The target is the bacterial flagellar protein FliT: MASGAKLLALYDAILAISQQMREHAQADEWDALVDKELERRQLVAALRTELEIAPSPLNPAEQTQSETTIKAILSLDEETRKLAERWMGELGEKLGSIKTSRRLQNTYLAP

The starting binder is a nanobody, numbered sequentially along its chain: QVQLQESGGGLVQAGGSLRLSCAASGNTFGILVMGWYRQAPGKEREFVAAITFTGNAYYADSVKGRFTISRDNAKNTVYLQMNSLKPEDTAVYYCASIDLGYWGQGTQVTVSS

Predicted structure:
């Protein structure tokens, strides 16, 4: 049977991985971020399994703790997503700048 | 594949202490939540304690204040310090990777009155 403590341990591990993902995004370490997302998916799968077989709900204190943890995870995800979107946008500008440079080279600077 | 090997079980008098160890080997990358379960004769296996990769510990109510779970990441080993042992703690104790579903072979703990 599932225990409230086991569920909280899984939520806590998911939170810690989400924090590491935000840190990787802040450091432009995108491959590492993807590796952490795979680990987070593993934790989420374990959590889903425990929730499907849990016969007892979390007590009120555990429910409050889980809600706080979930809110923190969502906030970290929002920040990480914004950082990833900013990086992708900057990459697109660099690709656009390369295209403009080629146009100048091919027309204005051509012999 | 991960292999989990428990050690440290044995016979101890009520009020005594015992320390269990669980060494993890093999592909230990991605082991994020380790834990201990126990199974007494004729009973279902029950959760005892868990520890996350960051060191935060969680306990079943029946062992809170008496048992302490810890880990040594350099050795890929998880410990369960059991103090103030009671006859009802008698069980086979299993180490597990909660997030990956791997189990150890179990180690017997017997607490005599």
């Amino acid at each position: 049977m599932a225990s409230g403590a086991k569920l909280l341990a899984l939520y806590d591990a998911i939170l810690a991985i989400s924090q590491q993902m935000r840190e990787h995004a802040q450091a432009d370490e995108w491959d590492a971020l993807v590796d952490k997302e795979l680990e987070r998916r593993q934790l989420v799968a374990a959590l889903r399994t425990e929730l499907e077989i849990a016969p007892s709900p979390l007590n009120p204190a555990e429910q409050t703790q889980s809600e706080t943890t979930i809110k923190a995870i969502l906030s970290l995800d929002e920040e990480t997503r914004k950082l990833a979107e900013r990086w992708m946008g900057e990459l697109g500008e660099k690709l656009g700048s390369i295209k403009t440079s080629r146009r100048l080279q091919n027309t204005y600077l051509a012999p | 594949q991960v292999q989990l090997q428990e050690s440290g079980g044995g016979l101890v008098q009520a009020g005594g202490s015992l320390r269990l160890s669980c060494a993890a080997s093999g592909n230990t990358f991605g082991i994020l939540v380790m834990g201990w379960y126990r199974q007494a004769p004729g009973k279902e296996r029950e959760f005892v304690a868990a520890i996350t990769f960051t060191g935060n510990a969680y306990y079943a109510d029946s062992v809170k204040g008496r048992f302490t779970i810890s880990r040594d990441n350099a050795k890929n080993t998880v410990y369960l310090q059991m103090n103030s042992l009671k006859p009802e703690d008698t069980a086979v104790y299993y180490c597990a990777s909660i997030d990956l579903g791997y189990w150890g072979q179990g180690t017997q703990v017997t607490v005599s009155s």

All structures and outcomes here are computed rather than measured, with each mutation's effect inferred from a prediction of the complex.

## Mutant 1

If you try Y58R in the binder, what do you expect for binding? A large predicted decline. In CDR2, Y58 packs against target A5, L8, A9 and D12 and hydrogen-bonds to D12. Arginine could in principle pair with that aspartate, but this mutant has no reliable modelled placement, so its contacts are unknown.

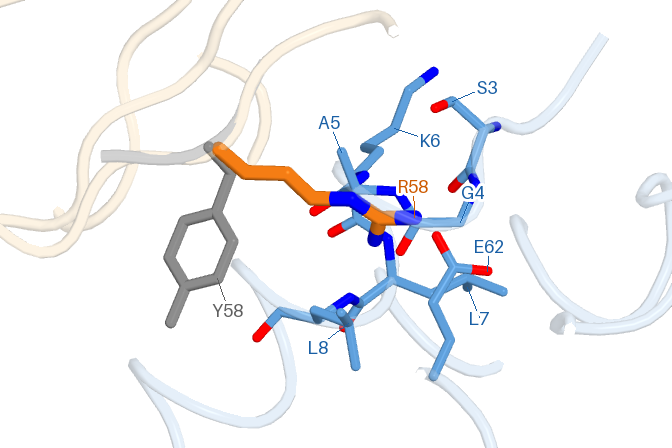
Y58R overlaid on the earlier pose near target A5, K6 and L8, with the old side chain gray, the new one orange and target residues blue. Throughout, dashed lines are the polar contacts of just the one model drawn; only those that persist from model to model count as bonds in the text.

## Mutant 2

Is F53Y/N56V/Y58D a stronger binder than the best design so far? No, it is predicted to be far weaker, and its position is uncertain. In the starting CDR2, F53 lies against target A13, A16, I17 and Q20, while N56 and Y58 hydrogen-bond to target D12. Valine's side chain cannot make that bond and aspartate may repel D12, though no mutation can be singled out.

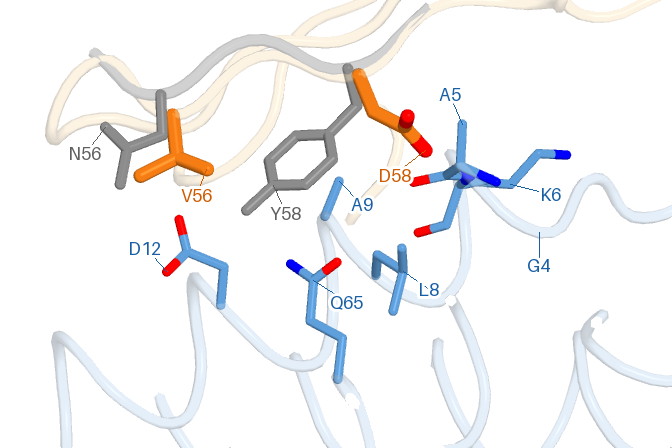
Y58D and N56V overlaid on the earlier pose near target A5, L8, A9 and D12.

## Mutant 3

Would Y58W/L100I count as affinity maturation? No, predicted affinity falls sharply, and no dependable complex emerges. Tryptophan enlarges the ring at binder position 58, while isoleucine reshapes a CDR3 side chain that rests on target Q42. Either could disturb the fit.

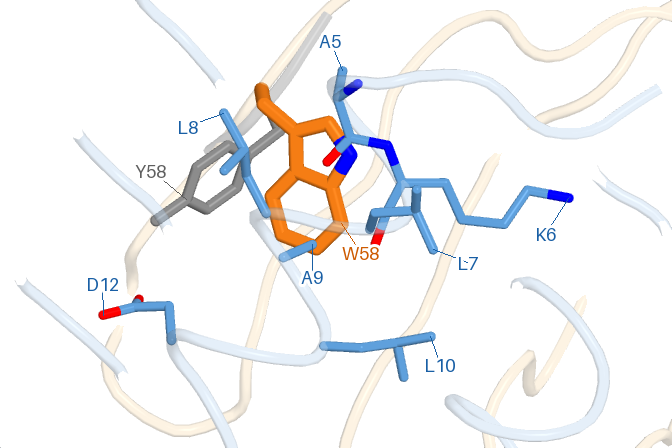
Y58W overlaid on the earlier pose near target A5, L8, A9 and D12.

## Mutant 4

What would you anticipate from Y58V? A steep decline in predicted binding, with no trustworthy pose. Valine is short and nonpolar, so it probably cannot both cover target A5, L8 and A9 and reach D12, as tyrosine does.

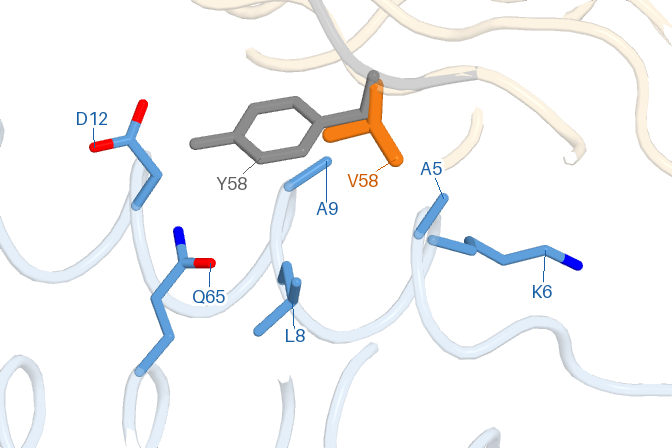
Y58V overlaid on the earlier pose near target A5, L8, A9 and D12.

## Mutant 5

Does Y58W alone bind more strongly than the best design so far? No, it is predicted to be far weaker, again without a settled pose, so mutant 3's decline does not require L100I. Tryptophan is aromatic but lacks the hydroxyl tyrosine can offer target D12, and its bulk may fit poorly. The starting design remains the best so far.

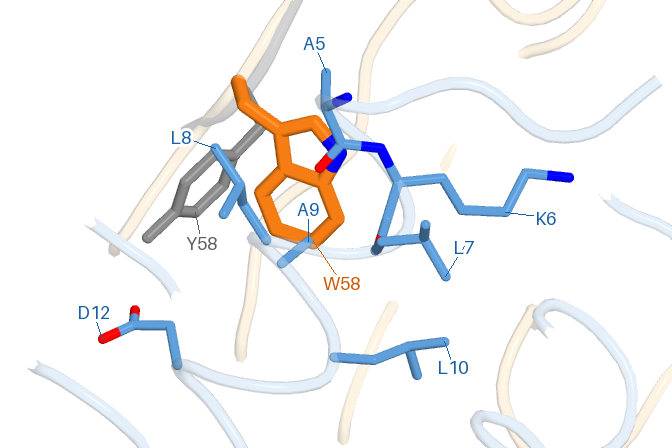
Y58W overlaid on the earlier pose beside target A5, L8, A9 and D12.

## Mutant 6

Does F29K/Y58R mature affinity? Yes, predicted affinity rises, and this becomes the best design so far. R58 keeps the packing on target A5, L8 and A9, forms a salt bridge with D12 and hydrogen-bonds to Q65. Its long chain and charged tip appear to suit a nonpolar patch beside an acid. Binder N56 loses its bond to D12.

In CDR1, F29 packs on target E39, whereas K29 only grazes it. Since Y58R alone fares badly, F29K makes the difference in this pair, though the contacts do not explain how.

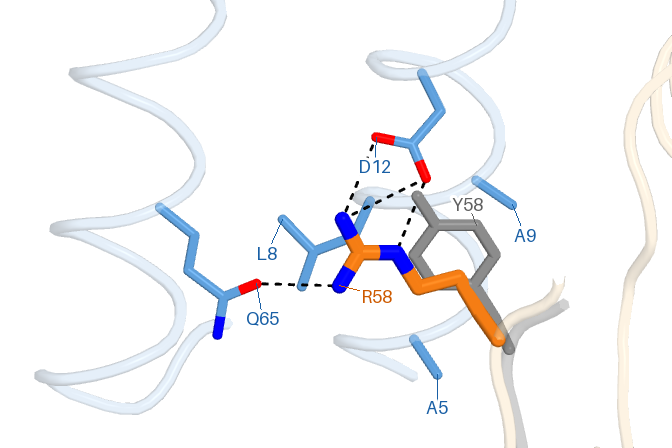
Y58R with target A5, L8, A9, D12 and Q65.

## Mutant 7

If you add T54N, what should happen to binding? It is predicted to improve, and the mutation is carried forward. Both threonine and asparagine at this CDR2 position only brush target A16, so the contacts leave the gain unexplained.

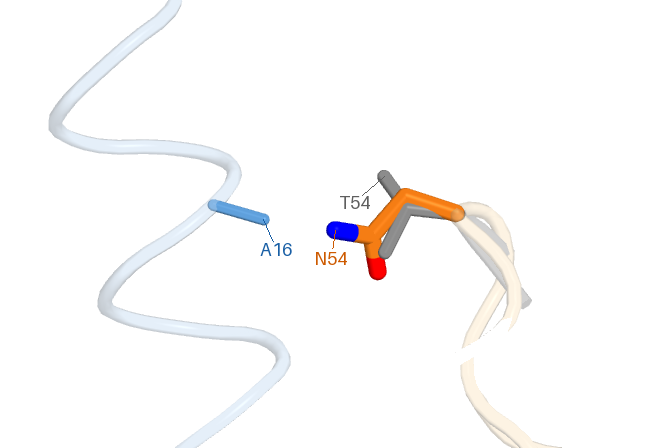
T54N beside target A16.

## Mutant 8

Is F53L/Y59G/L100I stronger than the best design so far? No, it is modelled as much weaker, with no convincing placement. Leucine offers less surface than F53 to target A13, A16, I17 and Q20. Binder Y59 hardly meets target A5, but glycine could loosen the backbone next to R58, and L100I alters the residue on target Q42. Their separate effects are unknown.

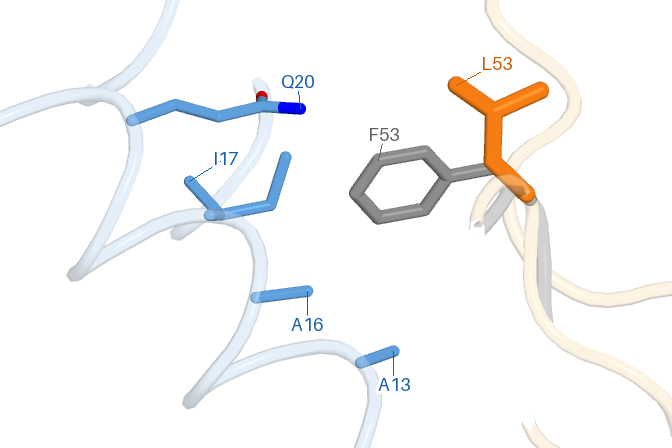
F53L with target A13, A16, I17 and Q20.

## Mutant 9

Would G30R/I98F be an affinity-maturing change? No, predicted affinity stays about level, and the pair is not kept. In CDR1, R30 gains a salt bridge to target E39, but sits near the like-charged K36 and loses glycine's backbone hydrogen bond to Q42. In CDR3, I98 packs on target K6 and L10, whereas F98 keeps only K6, and binder V33 picks up L10. Gains and losses may cancel.

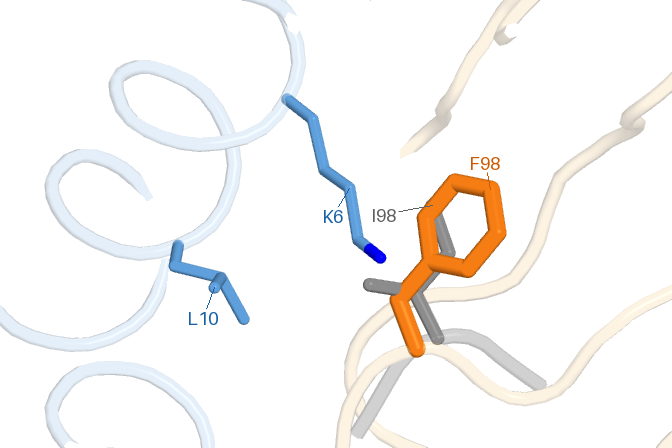
I98F with target K6 and L10.

## Mutant 10

What outcome would you expect from G30R/T52V/I98F? An improvement in predicted binding, and all three mutations are carried forward. Only T52V separates this from mutant 9, so it earns the credit in this background. Like threonine, valine at this CDR2 site packs on target A13, but replacing a hydroxyl with a methyl plausibly suits alanine better.

R30 now combines the backbone bond to target Q42 with the E39 salt bridge, still close to K36. F98 rests on target K6, and binder D99 loses its packing on target L43.

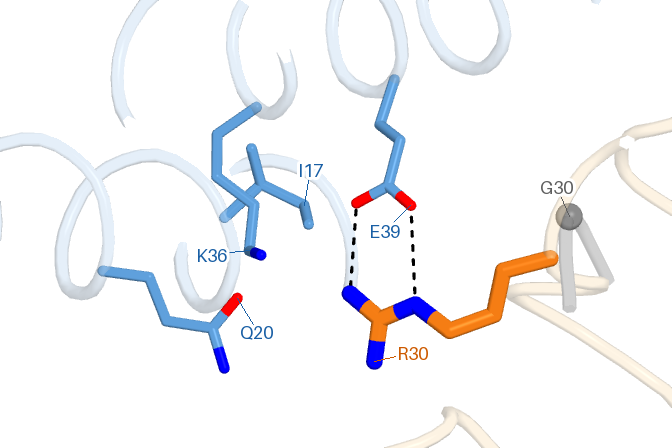
G30R with target I17, Q20, K36 and E39.

## Mutant 11

Is F53I/D99L a tighter binder than the best design so far? No, it is predicted to be far weaker and cannot be placed reliably. Isoleucine replaces the ring lying on target A16, I17 and Q20, and leucine's side chain cannot reproduce the hydrogen bond from D99 in CDR3 to target Q42. Either loss could matter.

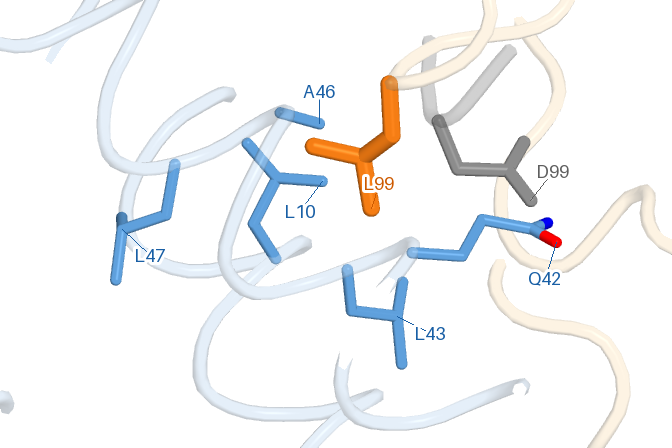
D99L overlaid on the earlier pose near target Q42, L43 and A46.

## Mutant 12

Does L32Y/V52A/F53D mature affinity? No, predicted affinity drops steeply, and the pose is unresolved. Tyrosine may crowd the spot where L32 of CDR1 meets target E39 and L43. Alanine offers target A13 less surface, and aspartate brings charge toward the nonpolar A16 and I17. All three are plausible causes.

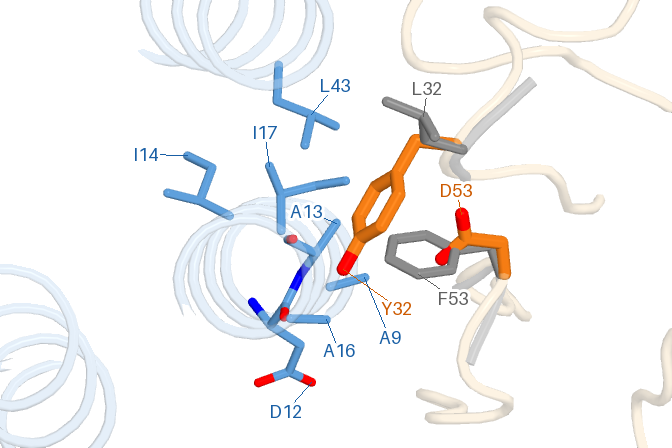
L32Y and F53D overlaid on the earlier pose near target A13, A16, I17 and L43.

## Mutant 13

If you try A50S/N56Q/D99N, how should binding respond? With a predicted decline, despite several new contacts. In CDR2, S50 skims target A9 as alanine does, while the longer Q56 packs on and hydrogen-bonds to target D12. N99 keeps the bond to target Q42 and adds packing on L43. Binder N54 and F98 also gain packing, on target A16 and A9 respectively.

However, R30 moves away from target K36 and loses both its E39 salt bridge and its Q42 backbone bond. Those losses may outweigh the gains, though which mutation causes them is unclear.

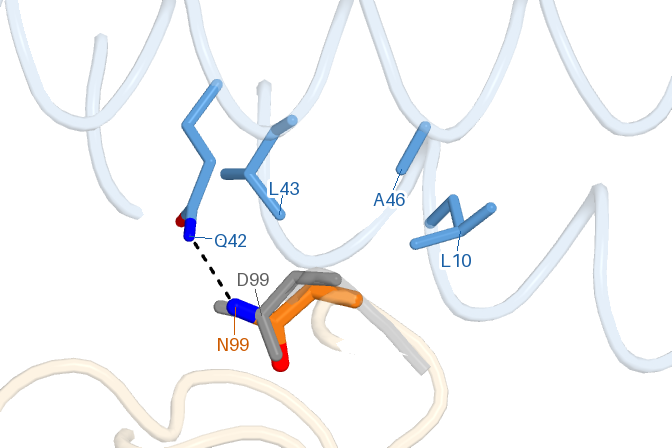
D99N with target L10, Q42, L43 and A46.

## Mutant 14

Is A50V stronger than the best design so far? No, it is predicted to be weaker. Valine packs on target A9, which alanine scarcely reaches. Binder D99 regains target L43 and R30 leaves target K36, but framework F47 loses its packing on target K6. The extra bulk may shift the binder slightly out of its seat.

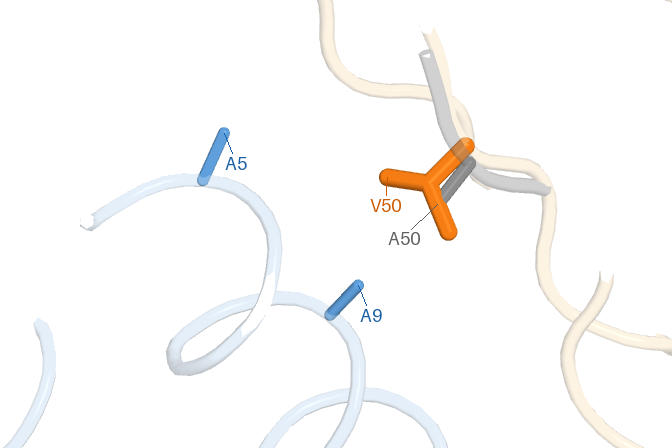
A50V with target A5 and A9.

## Mutant 15

Would R30E/R58Y/F98V mature affinity? No, it greatly erodes predicted affinity. E30 faces the acidic target E39 without a salt bridge and only grazes Q42. Y58 packs well and hydrogen-bonds to target D12, but gives up the salt bridge there and the bond to Q65. V98 reaches target K6 and L10, and binder N54 and N56 both bond to D12. These additions apparently cannot make up for the two lost charge pairs, although no mutation is isolated.

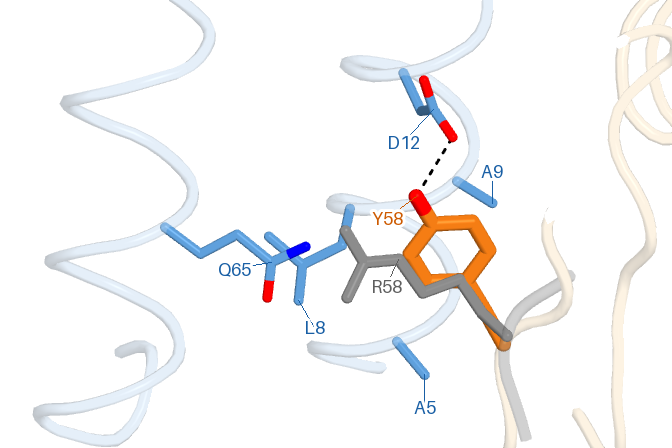
R58Y with target A5, L8, A9, D12 and Q65.

## Mutant 16

What would you anticipate from N54L/R58Y/Y59F? A large decline in predicted binding. L54 now packs on target A16, F59 remains marginal to target A5, and binder N56 regains its bond to target D12. Y58 again forfeits arginine's salt bridge to D12 and bond to Q65, while R30 loses its bridge to target E39. Mutants 15 and 16 share R58Y and the loss of both bridges, which suggests, without proving, that these pairings matter.

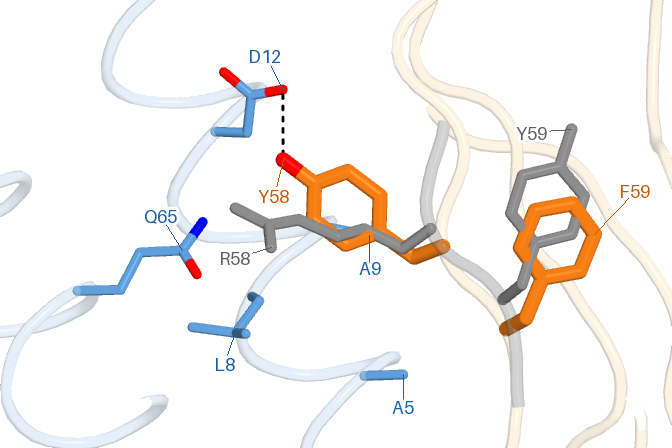
R58Y and Y59F with target A5, L8, A9, D12 and Q65.

## What the target asks of a binder

The best design overall is mutant 10, which carries F29K/G30R/T52V/T54N/Y58R/I98F and is predicted to bind far better than the start, with a confidently modelled interface.

Its sequence is: QVQLQESGGGLVQAGGSLRLSCAASGNTKRILVMGWYRQAPGKEREFVAAIVFNGNARYADSVKGRFTISRDNAKNTVYLQMNSLKPEDTAVYYCASFDLGYWGQGTQVTVSS

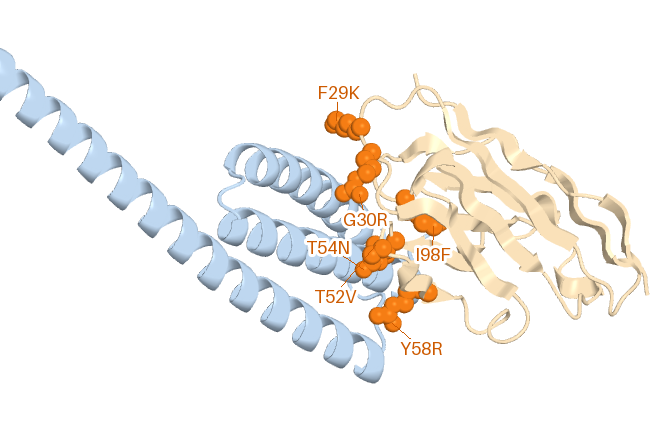
The final complex, with the target pale blue, the binder pale orange and side chains that differ from the start as orange spheres.

The predictions favor arginine at binder position 58, lying across target A5, L8 and A9 and reaching D12 and Q65, but only in designs that also carry K29. Binder R30 pairs with target E39, although its own benefit is not isolated. They also favor valine at 52 against target A13, a small alanine at 50 beside target A9, and asparagine over threonine at 54.

The remaining interface rests on binder F53 against target A16, I17 and Q20, binder L32 against target E39 and L43, and binder F47 and F98 around target K6. Binder D99 hydrogen-bonds to target Q42, and binder L100 packs against it.

The predictions argue against valine at 50, and against valine or tryptophan at 58 in the starting design. From combined mutations only, they also discourage replacing F53, reverting R58, or placing acids opposite target D12 and E39. Extra contacts alone are a poor guide, since several mutants gain them while losing predicted affinity.